A nanobody against a Microbacterium alcohol dehydrogenase domain

The binder covers a surface made largely of loops, with a few strands and a short helical stretch, where exposed hydrophobic side chains lie among charged ones. The target is an alcohol dehydrogenase catalytic domain-containing protein from an unclassified Microbacterium, possibly just one domain of it. All structures and binding effects here are computed, and none is measured.

Target: MARAIVYTEFGSPDVLHLIEVPDPIALNGEAVVRIEAAGVNPIDAKLRSAKRPSPPITEPRGVGFDGAGVIESLGDDVEAFAVGDRVAIRDTVGTYASLLAVPVEMLVALP

Starting nanobody: DVQLQASGGGSVQAGGSLRLSCVASQNIDNLYSWGWYRQVPGSQRERVALIVGGRILYAGSVEGRFTISRDNAKNSIYLQMNNLKPEDSAVYYCRARHIGYYWGQGTQVTVSS

Modelled complex:
Amino acid sequence: MARAIVYTEFGSPDVLHLIEVPDPIALNGEAVVRIEAAGVNPIDAKLRSAKRPSPPITEPRGVGFDGAGVIESLGDDVEAFAVGDRVAIRDTVGTYASLLAVPVEMLVALP
Amino acid sequence: DVQLQASGGGSVQAGGSLRLSCVASQNIDNLYSWGWYRQVPGSQRERVALIVGGRILYAGSVEGRFTISRDNAKNSIYLQMNNLKPEDSAVYYCRARHIGYYWGQGTQVTVSS
Repeated sequence: MARAIVYTEFGSPDVLHLIEVPDPIALNGEAVVRIEAAGVNPIDAKLRSAKRPSPPITEPRGVGFDGAGVIESLGDDVEAFAVGDRVAIRDTVGTYASLLAVPVEMLVALP
Repeated sequence: DVQLQASGGGSVQAGGSLRLSCVASQNIDNLYSWGWYRQVPGSQRERVALIVGGRILYAGSVEGRFTISRDNAKNSIYLQMNNLKPEDSAVYYCRARHIGYYWGQGTQVTVSS
């Protein structure tokens, strides 16, 4: 089971909590990243607090817009990356998680 | 739990057009992913078009012919498919990532020569 930090209501950081989710699977054009670090961005707080307009919450929402880690698995048609590559994740929500499947276009290779 | 309902499939001759629709049972945040995959028998599902993180990604084989769009008021995405080719024949699936990964039931697109 992967783990993710989520919120189910708008508010202060106190609304954040940890849930378990099924391990993600990389589909065509995706990679599963084992996340080692996640960035903190002002937009995280604006969305959580509803300071930026957001639709009503009807399912748990993720936190984090960038992160870094290691590719654990790849879907089909991925040629630019290999399992074990160090990568940064950009511009996709939900990086406060142990594992995340993301389109490879959202990844940047790290040395 | 998110439920997705896809519709708009059908049969057309090559060069024709179809418009697929996918309605979500609840809001999918613009910062997650929501899009279309397709599958022919005996193959894995392949990505066709995806909205993710303020970007739109197309498979190379459909770029310039297909346009994905979104209507937040209707909790819907659409796939406008123009200049259809026989190789576009497939079952088309709506897929969303939220906290989990959700699939709609497929809609068949058949393009005859």

Numbering runs sequentially along each chain, not by an antibody scheme. Each step alters the working design, the best binder so far.

The first step is R97Y/Y101K in CDR3. Arg97 hydrogen-bonds to the backbone of target Val93, while Tyr101 rests against target Pro24 and Ala101 and bonds to the latter's backbone. The variant is predicted to engage the target far less tightly than the working design and is dropped. It has no reliable placement, perhaps because both backbone anchors are disturbed together.

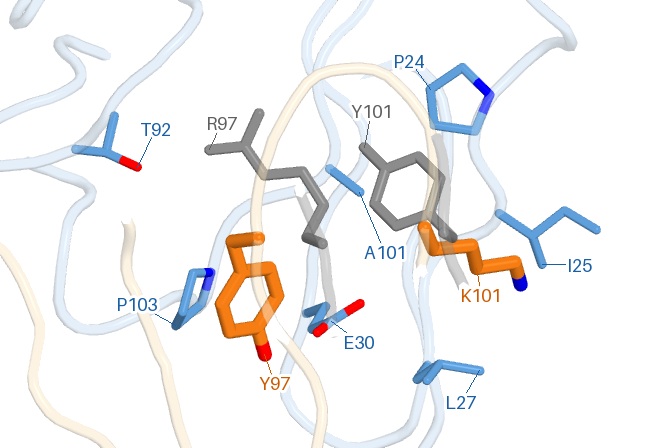
R97Y/Y101K near target Pro24, Glu30 and Ala101, with old side chains gray, new ones orange and target residues blue. These views use one predicted model apiece and draw its polar contacts as dashes; only those that persist from model to model count as bonds in the text.

Next comes L31K/V52F/G53E/L57I. In CDR1, Leu31 touches target Phe65 and Val93. In CDR2, Val52 and Leu57 flank target Pro103, reaching Met106 and Glu105 respectively, and Gly53 grazes target Asp91 and Met106. These substitutions make predicted binding much worse and are discarded. The pose is uncertain; new charges beside hydrophobic and acidic groups may be responsible, but none can be singled out.

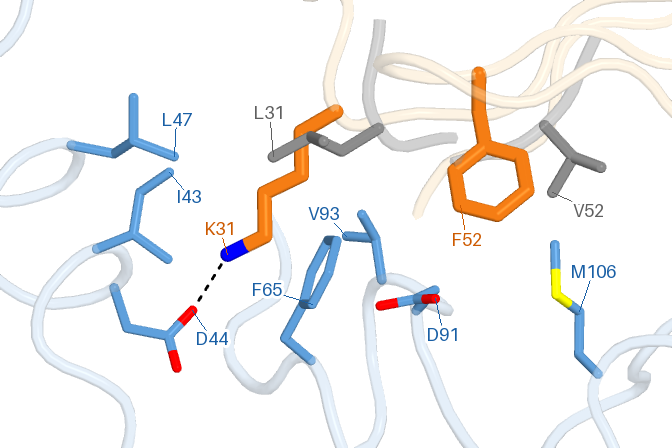
L31K and V52F with target Phe65, Asp91, Val93 and Met106.

L31Y/Y102R changes Leu31, on target Phe65 and Val93, and CDR3 Tyr102, which only brushes target Glu59. Neither the variant nor the working design is the better predicted binder, so the working design stays. Tyr31 adds target Ile43, Leu47 and a hydrogen bond to Arg52, and Arg102 pairs with target Glu59. Lost contacts with target Pro24 and Pro103 may offset these gains.

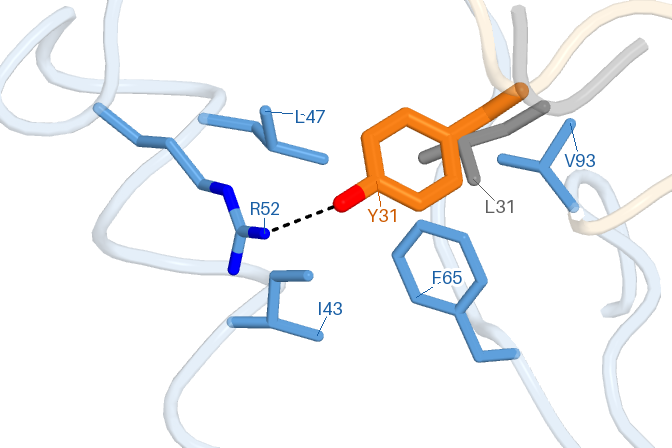
L31Y among target Ile43, Leu47, Arg52, Phe65 and Val93.

L31F/G53N replaces the same leucine and the glycine near target Asp91 and Met106. The model expects essentially unaltered binding, and the pair is not kept. Phe31 finds no lasting partner, but Asn53 reaches target Phe65, Asp91 and Val93, suggesting that one loop covers what the other gives up.

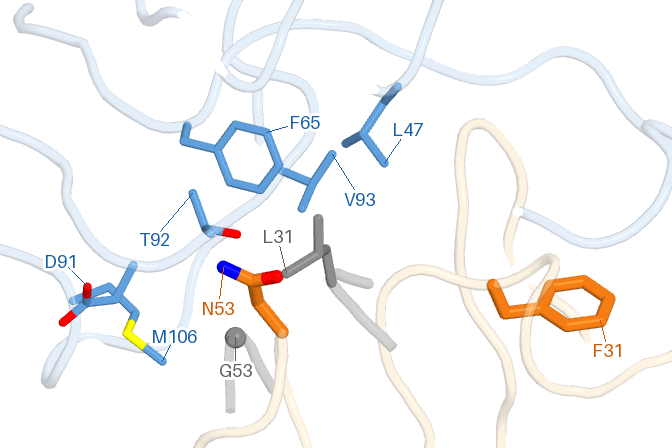
G53N and L31F with target Phe65, Asp91 and Val93.

In R95K/H98E, both in CDR3, Arg95 lies against target Leu27 and forms a salt bridge with Glu30, while His98 skims target Glu59, Pro60 and Arg61. Introducing the pair sharply lowers predicted affinity, and it is set aside. No dependable pose emerges. Repulsion between the new glutamate and target Glu59 is one possibility.

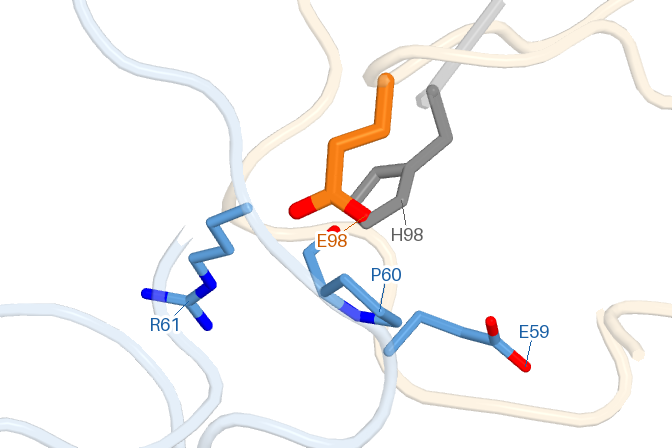
H98E beside target Glu59, Pro60 and Arg61, with the variant overlaid on the earlier design's pose.

G53D/I99R alters Gly53, near target Asp91, and CDR3 Ile99, which sits on target Val6 and Pro60. This variant is predicted to hold the target far less tightly and is dropped. Its placement is unresolved. Plausibly an acid is unwelcome beside Asp91, where neutral asparagine was tolerated, or arginine suits the nonpolar patch poorly.

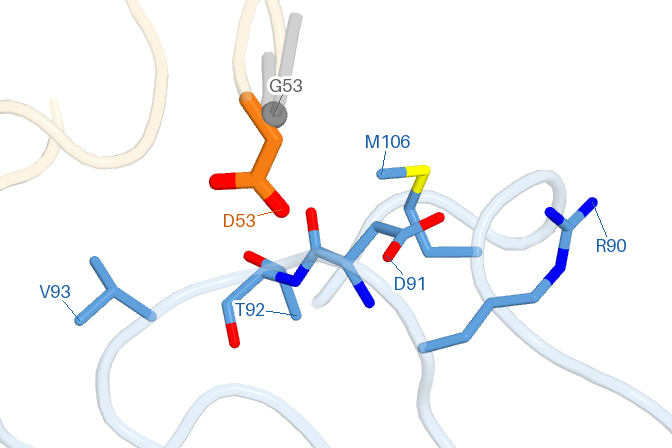
G53D near target Arg90, Asp91 and Met106, with the variant overlaid on the earlier design's pose.

L57R/R97Y removes the leucine against target Pro103 and Glu105 and the arginine bonded to the target's Val93 backbone. The substitutions make modelled binding much worse and are not retained. Again the pose is unreliable. R97Y recurs from the first step, which casts suspicion on it without isolating it.

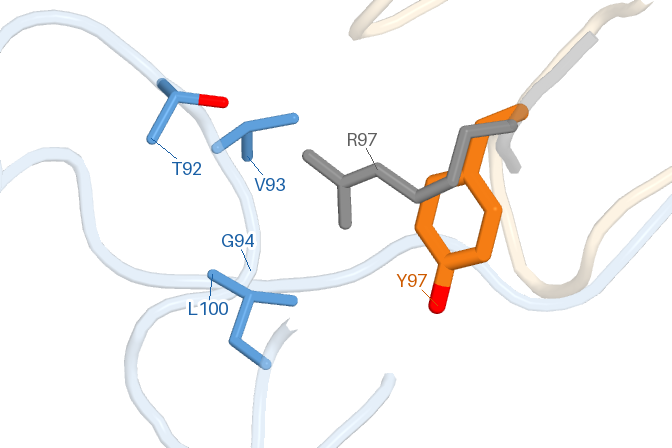
R97Y near target Thr92, Val93 and Leu100, with the variant overlaid on the earlier design's pose.

Y32D/R97A changes that arginine along with CDR1 Tyr32, which touches target Val93 and hydrogen-bonds to the Gly62 backbone. Of the two designs, the working design is by far the better predicted binder, and it stays. Asp32 keeps only the Val93 contact, and Ala97 has no steady partner, so both backbone bonds are gone.

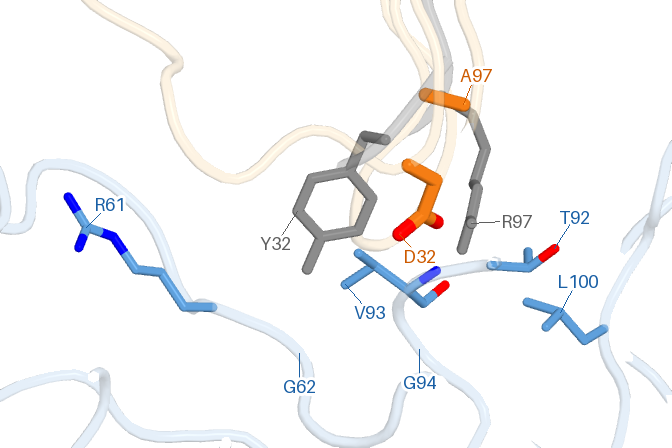
Y32D/R97A with target Arg61, Gly62 and Val93.

Y32D/L57F combines the same change to Tyr32 with replacement of Leu57, on target Pro103 and Glu105. Expected binding is about unaltered, and the pair is not adopted. Phe57 lies against target Glu105 and Met106. Asp32 again lacks the bond to target Gly62, so the previous loss more likely came from R97A, unless Phe57 compensates here.

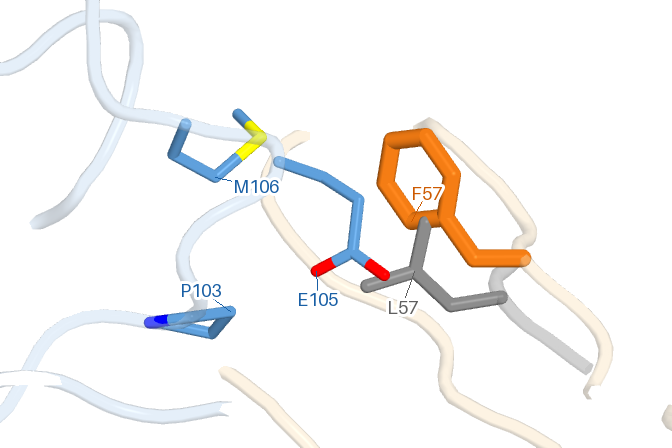
L57F beside target Pro103, Glu105 and Met106.

L57F/R95N changes that leucine together with Arg95, the partner of target Leu27 and Glu30. Introducing them raises predicted affinity, and the variant becomes the working design. Phe57 again meets target Glu105 and Met106, while Asn95 hardly reaches Leu27. In this design binder Arg97 pairs with target Glu30 and bonds to the Ile25 backbone, so the shorter residue at 95 may make room for it.

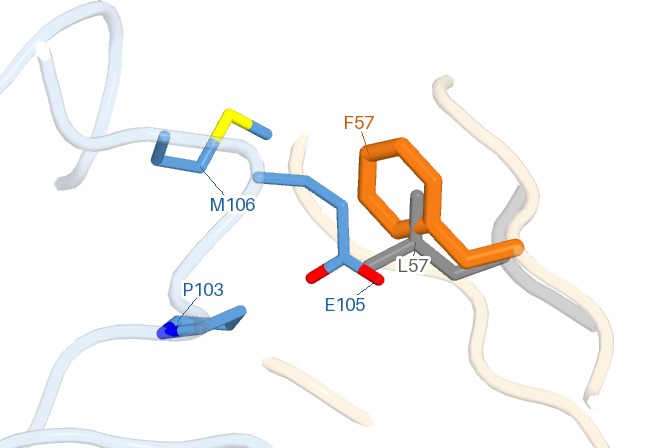
L57F against target Pro103, Glu105 and Met106.

V52Y/N95R replaces Val52, now touching only target Met106, and Asn95, at the edge of target Leu27. The variant is predicted to engage the target less tightly and is dropped. Tyr52 spreads over target Thr92, Pro103 and Met106, and Arg95 regains Leu27 and Glu30, though binder Asn27 leaves target Pro55. The added contacts do not explain the decline; crowding of the arginines at 95 and 97 might.

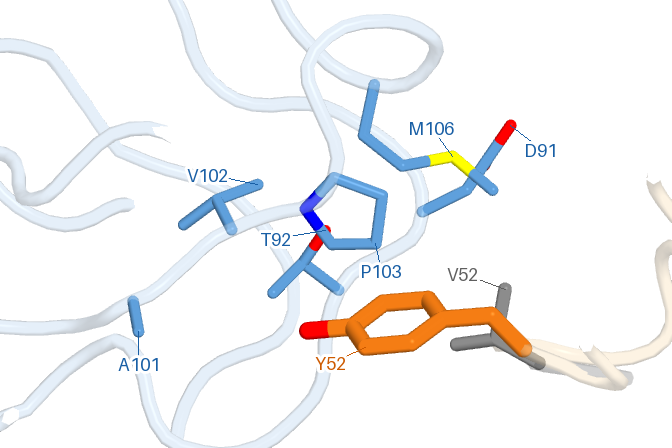
V52Y with target Thr92, Pro103 and Met106.

L31I/R97S changes Leu31, on target Phe65, and Arg97, which engages target Ile25, Leu27 and Glu30. The pair makes predicted binding much worse and is discarded. No trustworthy pose remains. Serine can supply neither the reach nor the charge of arginine, a likely cost, though the branched isoleucine may contribute.

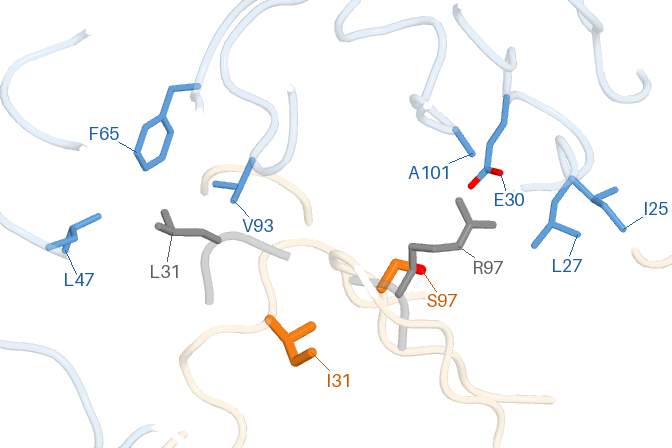
R97S and L31I with target Ile25, Leu27, Glu30 and Phe65.

In Q26G/R55E, CDR1 Gln26 hydrogen-bonds to target Thr58. CDR2 Arg55 pairs with target Asp91 and touches Met106, but also lies near the like-charged Arg90. The working design is much the better predicted binder of the two and remains. Glu55 does bridge to target Arg90, yet loses Asp91 and Met106, and Gly26 holds nothing. Relieving the repulsion apparently cannot repay those losses.

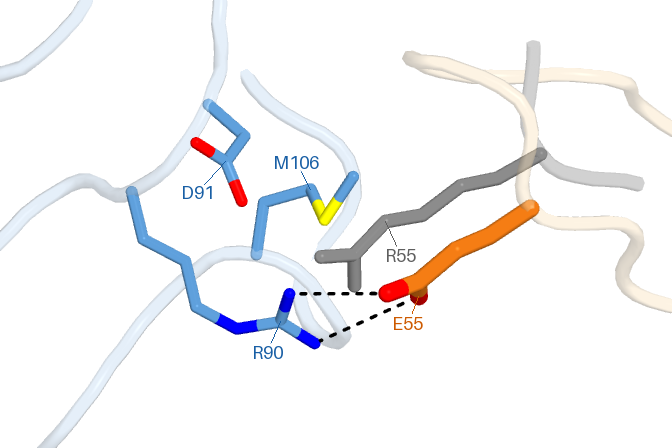
R55E beside target Arg90, Asp91 and Met106.

Y101R/Y102V replaces Tyr101, now against target Leu27, and Tyr102, now hydrogen-bonded to target Glu59. The model expects greatly diminished binding, so the pair is dropped. Arg101 keeps Leu27 and bridges to target Glu30, while Val102 loses contact. The missing Glu59 bond may matter, as may a second positive charge competing for Glu30.

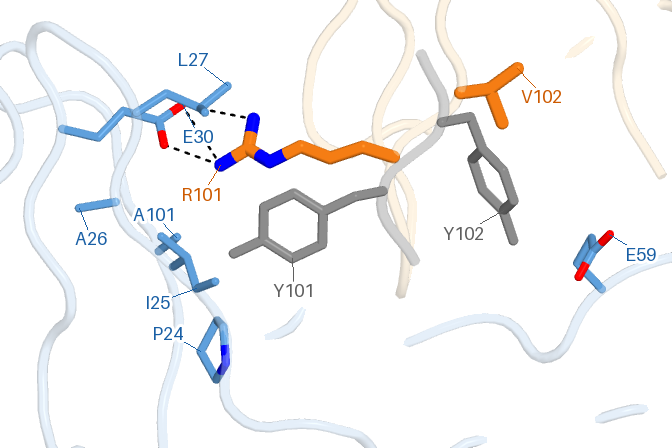
Y101R/Y102V with target Leu27, Glu30 and Glu59.

D29Y/Y101S exchanges CDR1 Asp29, salt-bridged to target Arg61, and Tyr101, on target Leu27. Introducing these raises predicted affinity, and both enter the working design. Tyr29 lies against Arg61, Ser101 has no stable contact, and binder Gln26 and Gln44 settle against target Thr58 and Asp76. An aromatic ring may suit the flat guanidinium group better than an exposed salt bridge does, but the credit cannot be divided.

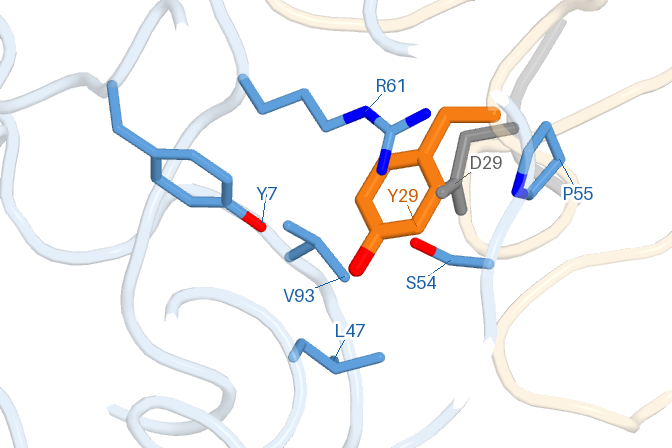
D29Y near target Pro55 and Arg61.

V52Y/N95R is tried on this new background, where Val52 still touches target Met106 and Asn95 grazes target Leu27. The variant is predicted to bind far less tightly and is not kept. Tyr52 and Arg95 make the same contacts as before, but binder Arg97 loses target Leu27 and binder Gln44 loses target Asp76. This fits the idea that Arg95 displaces its neighbor.

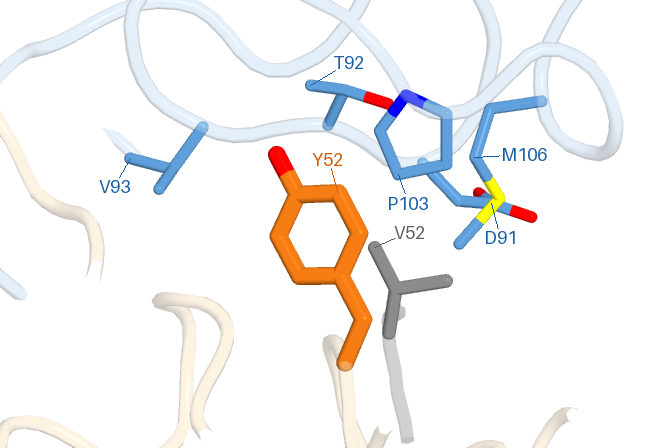
V52Y among target Asp91, Thr92, Pro103 and Met106.

L50G/R55N changes CDR2 Leu50, against target Pro103, and Arg55, the partner of target Asp91 and Met106. The substitutions make predicted binding worse and are set aside. Gly50 touches nothing, and Asn55 keeps Met106 but trades the salt bridge for a hydrogen bond to target Arg90. CDR1 also loses target Gly62 and Phe65, so the cost may be spread across both loops.

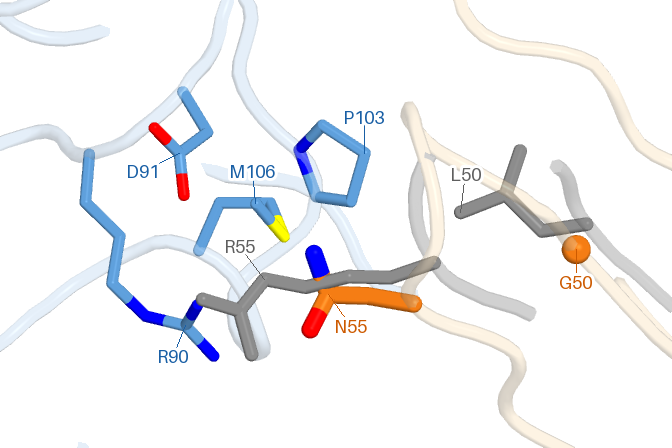
R55N and L50G with target Arg90, Asp91, Pro103 and Met106.

N30R/Y32S/V52Y/R97K follows. Asn30 in CDR1 has no steady partner, Tyr32 holds target Gly62 and Val93, Val52 touches target Met106, and Arg97 engages target Ile25, Leu27 and Glu30. Here the variant is the better predicted binder and becomes the working design. Tyr52 covers target Thr92, Pro103 and Met106, and Lys97 keeps the Glu30 salt bridge. Arg30 just brushes target Leu47. Ser32 withdraws, and binder His98 takes over the bond to target Gly62. No substitution is isolated, but the tolerance of Tyr52 points to Arg95 in the earlier declines.

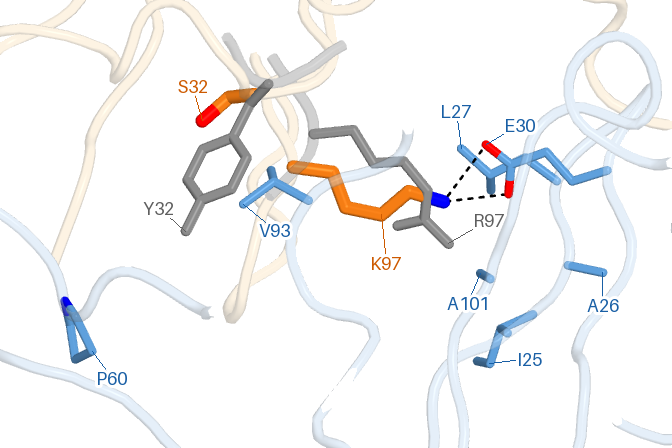
R97K and Y32S with target Ile25, Leu27, Glu30 and Val93.

F57M/Y102L replaces Phe57, against target Glu105 and Met106, and Tyr102, which touches and hydrogen-bonds to target Glu59. The model expects greatly diminished binding, and the pair is dropped. The pose is too uncertain to read, but leucine, like valine earlier, cannot hydrogen-bond to Glu59 through its side chain.

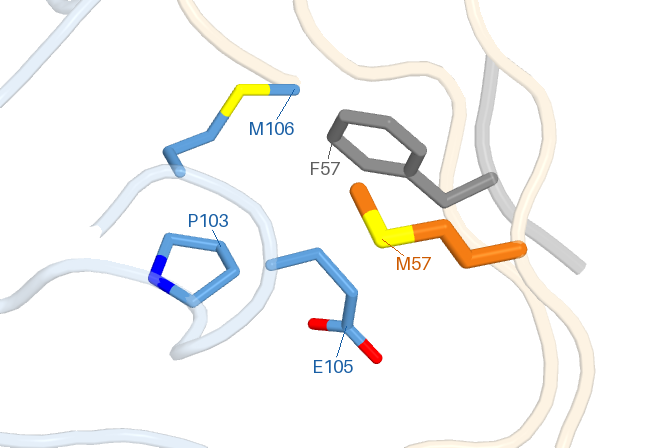
F57M beside target Pro103, Glu105 and Met106.

The best design overall carries D29Y/N30R/Y32S/V52Y/L57F/R95N/R97K/Y101S. It is predicted to bind far better than the starting nanobody, with a confidently modelled interface.

Final nanobody: DVQLQASGGGSVQAGGSLRLSCVASQNIYRLSSWGWYRQVPGSQRERVALIYGGRIFYAGSVEGRFTISRDNAKNSIYLQMNNLKPEDSAVYYCNAKHIGSYWGQGTQVTVSS

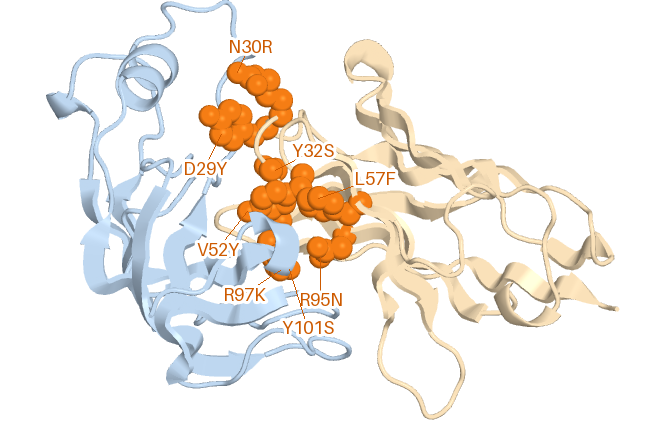
The whole final complex, with the target pale blue, the binder pale orange and side chains that differ from the start as orange spheres.

The predictions favor a single long, positive side chain serving target Glu30: lysine or arginine at binder position 97, with small neutral residues at 95 and 101. Around target Pro103, Glu105 and Met106, they favor designs with aromatic Tyr52 and Phe57, and with Arg55 kept for target Asp91 despite nearby Arg90. Along the target loop from Thr58 to Gly62, the favored design uses hydrogen-bonding Gln26, His98 and Tyr102 and lays Tyr29 against target Arg61. It also retains nonpolar cover from Leu31 on target Val93, Ile99 on target Val6 and Pro60, and framework Tyr37 and Trp103 on target Leu27, while framework Arg47 pairs with target Glu105.

Since every substitution came with others, the cautions are inferences. The predictions disfavor variants that lose the charge at binder position 97, restore arginine at 95 or add a positive charge at 101, put acids at 53, 55 or 98, or place an aliphatic residue at 102. Extra contacts or salt bridges alone do not reliably improve predicted binding to this surface.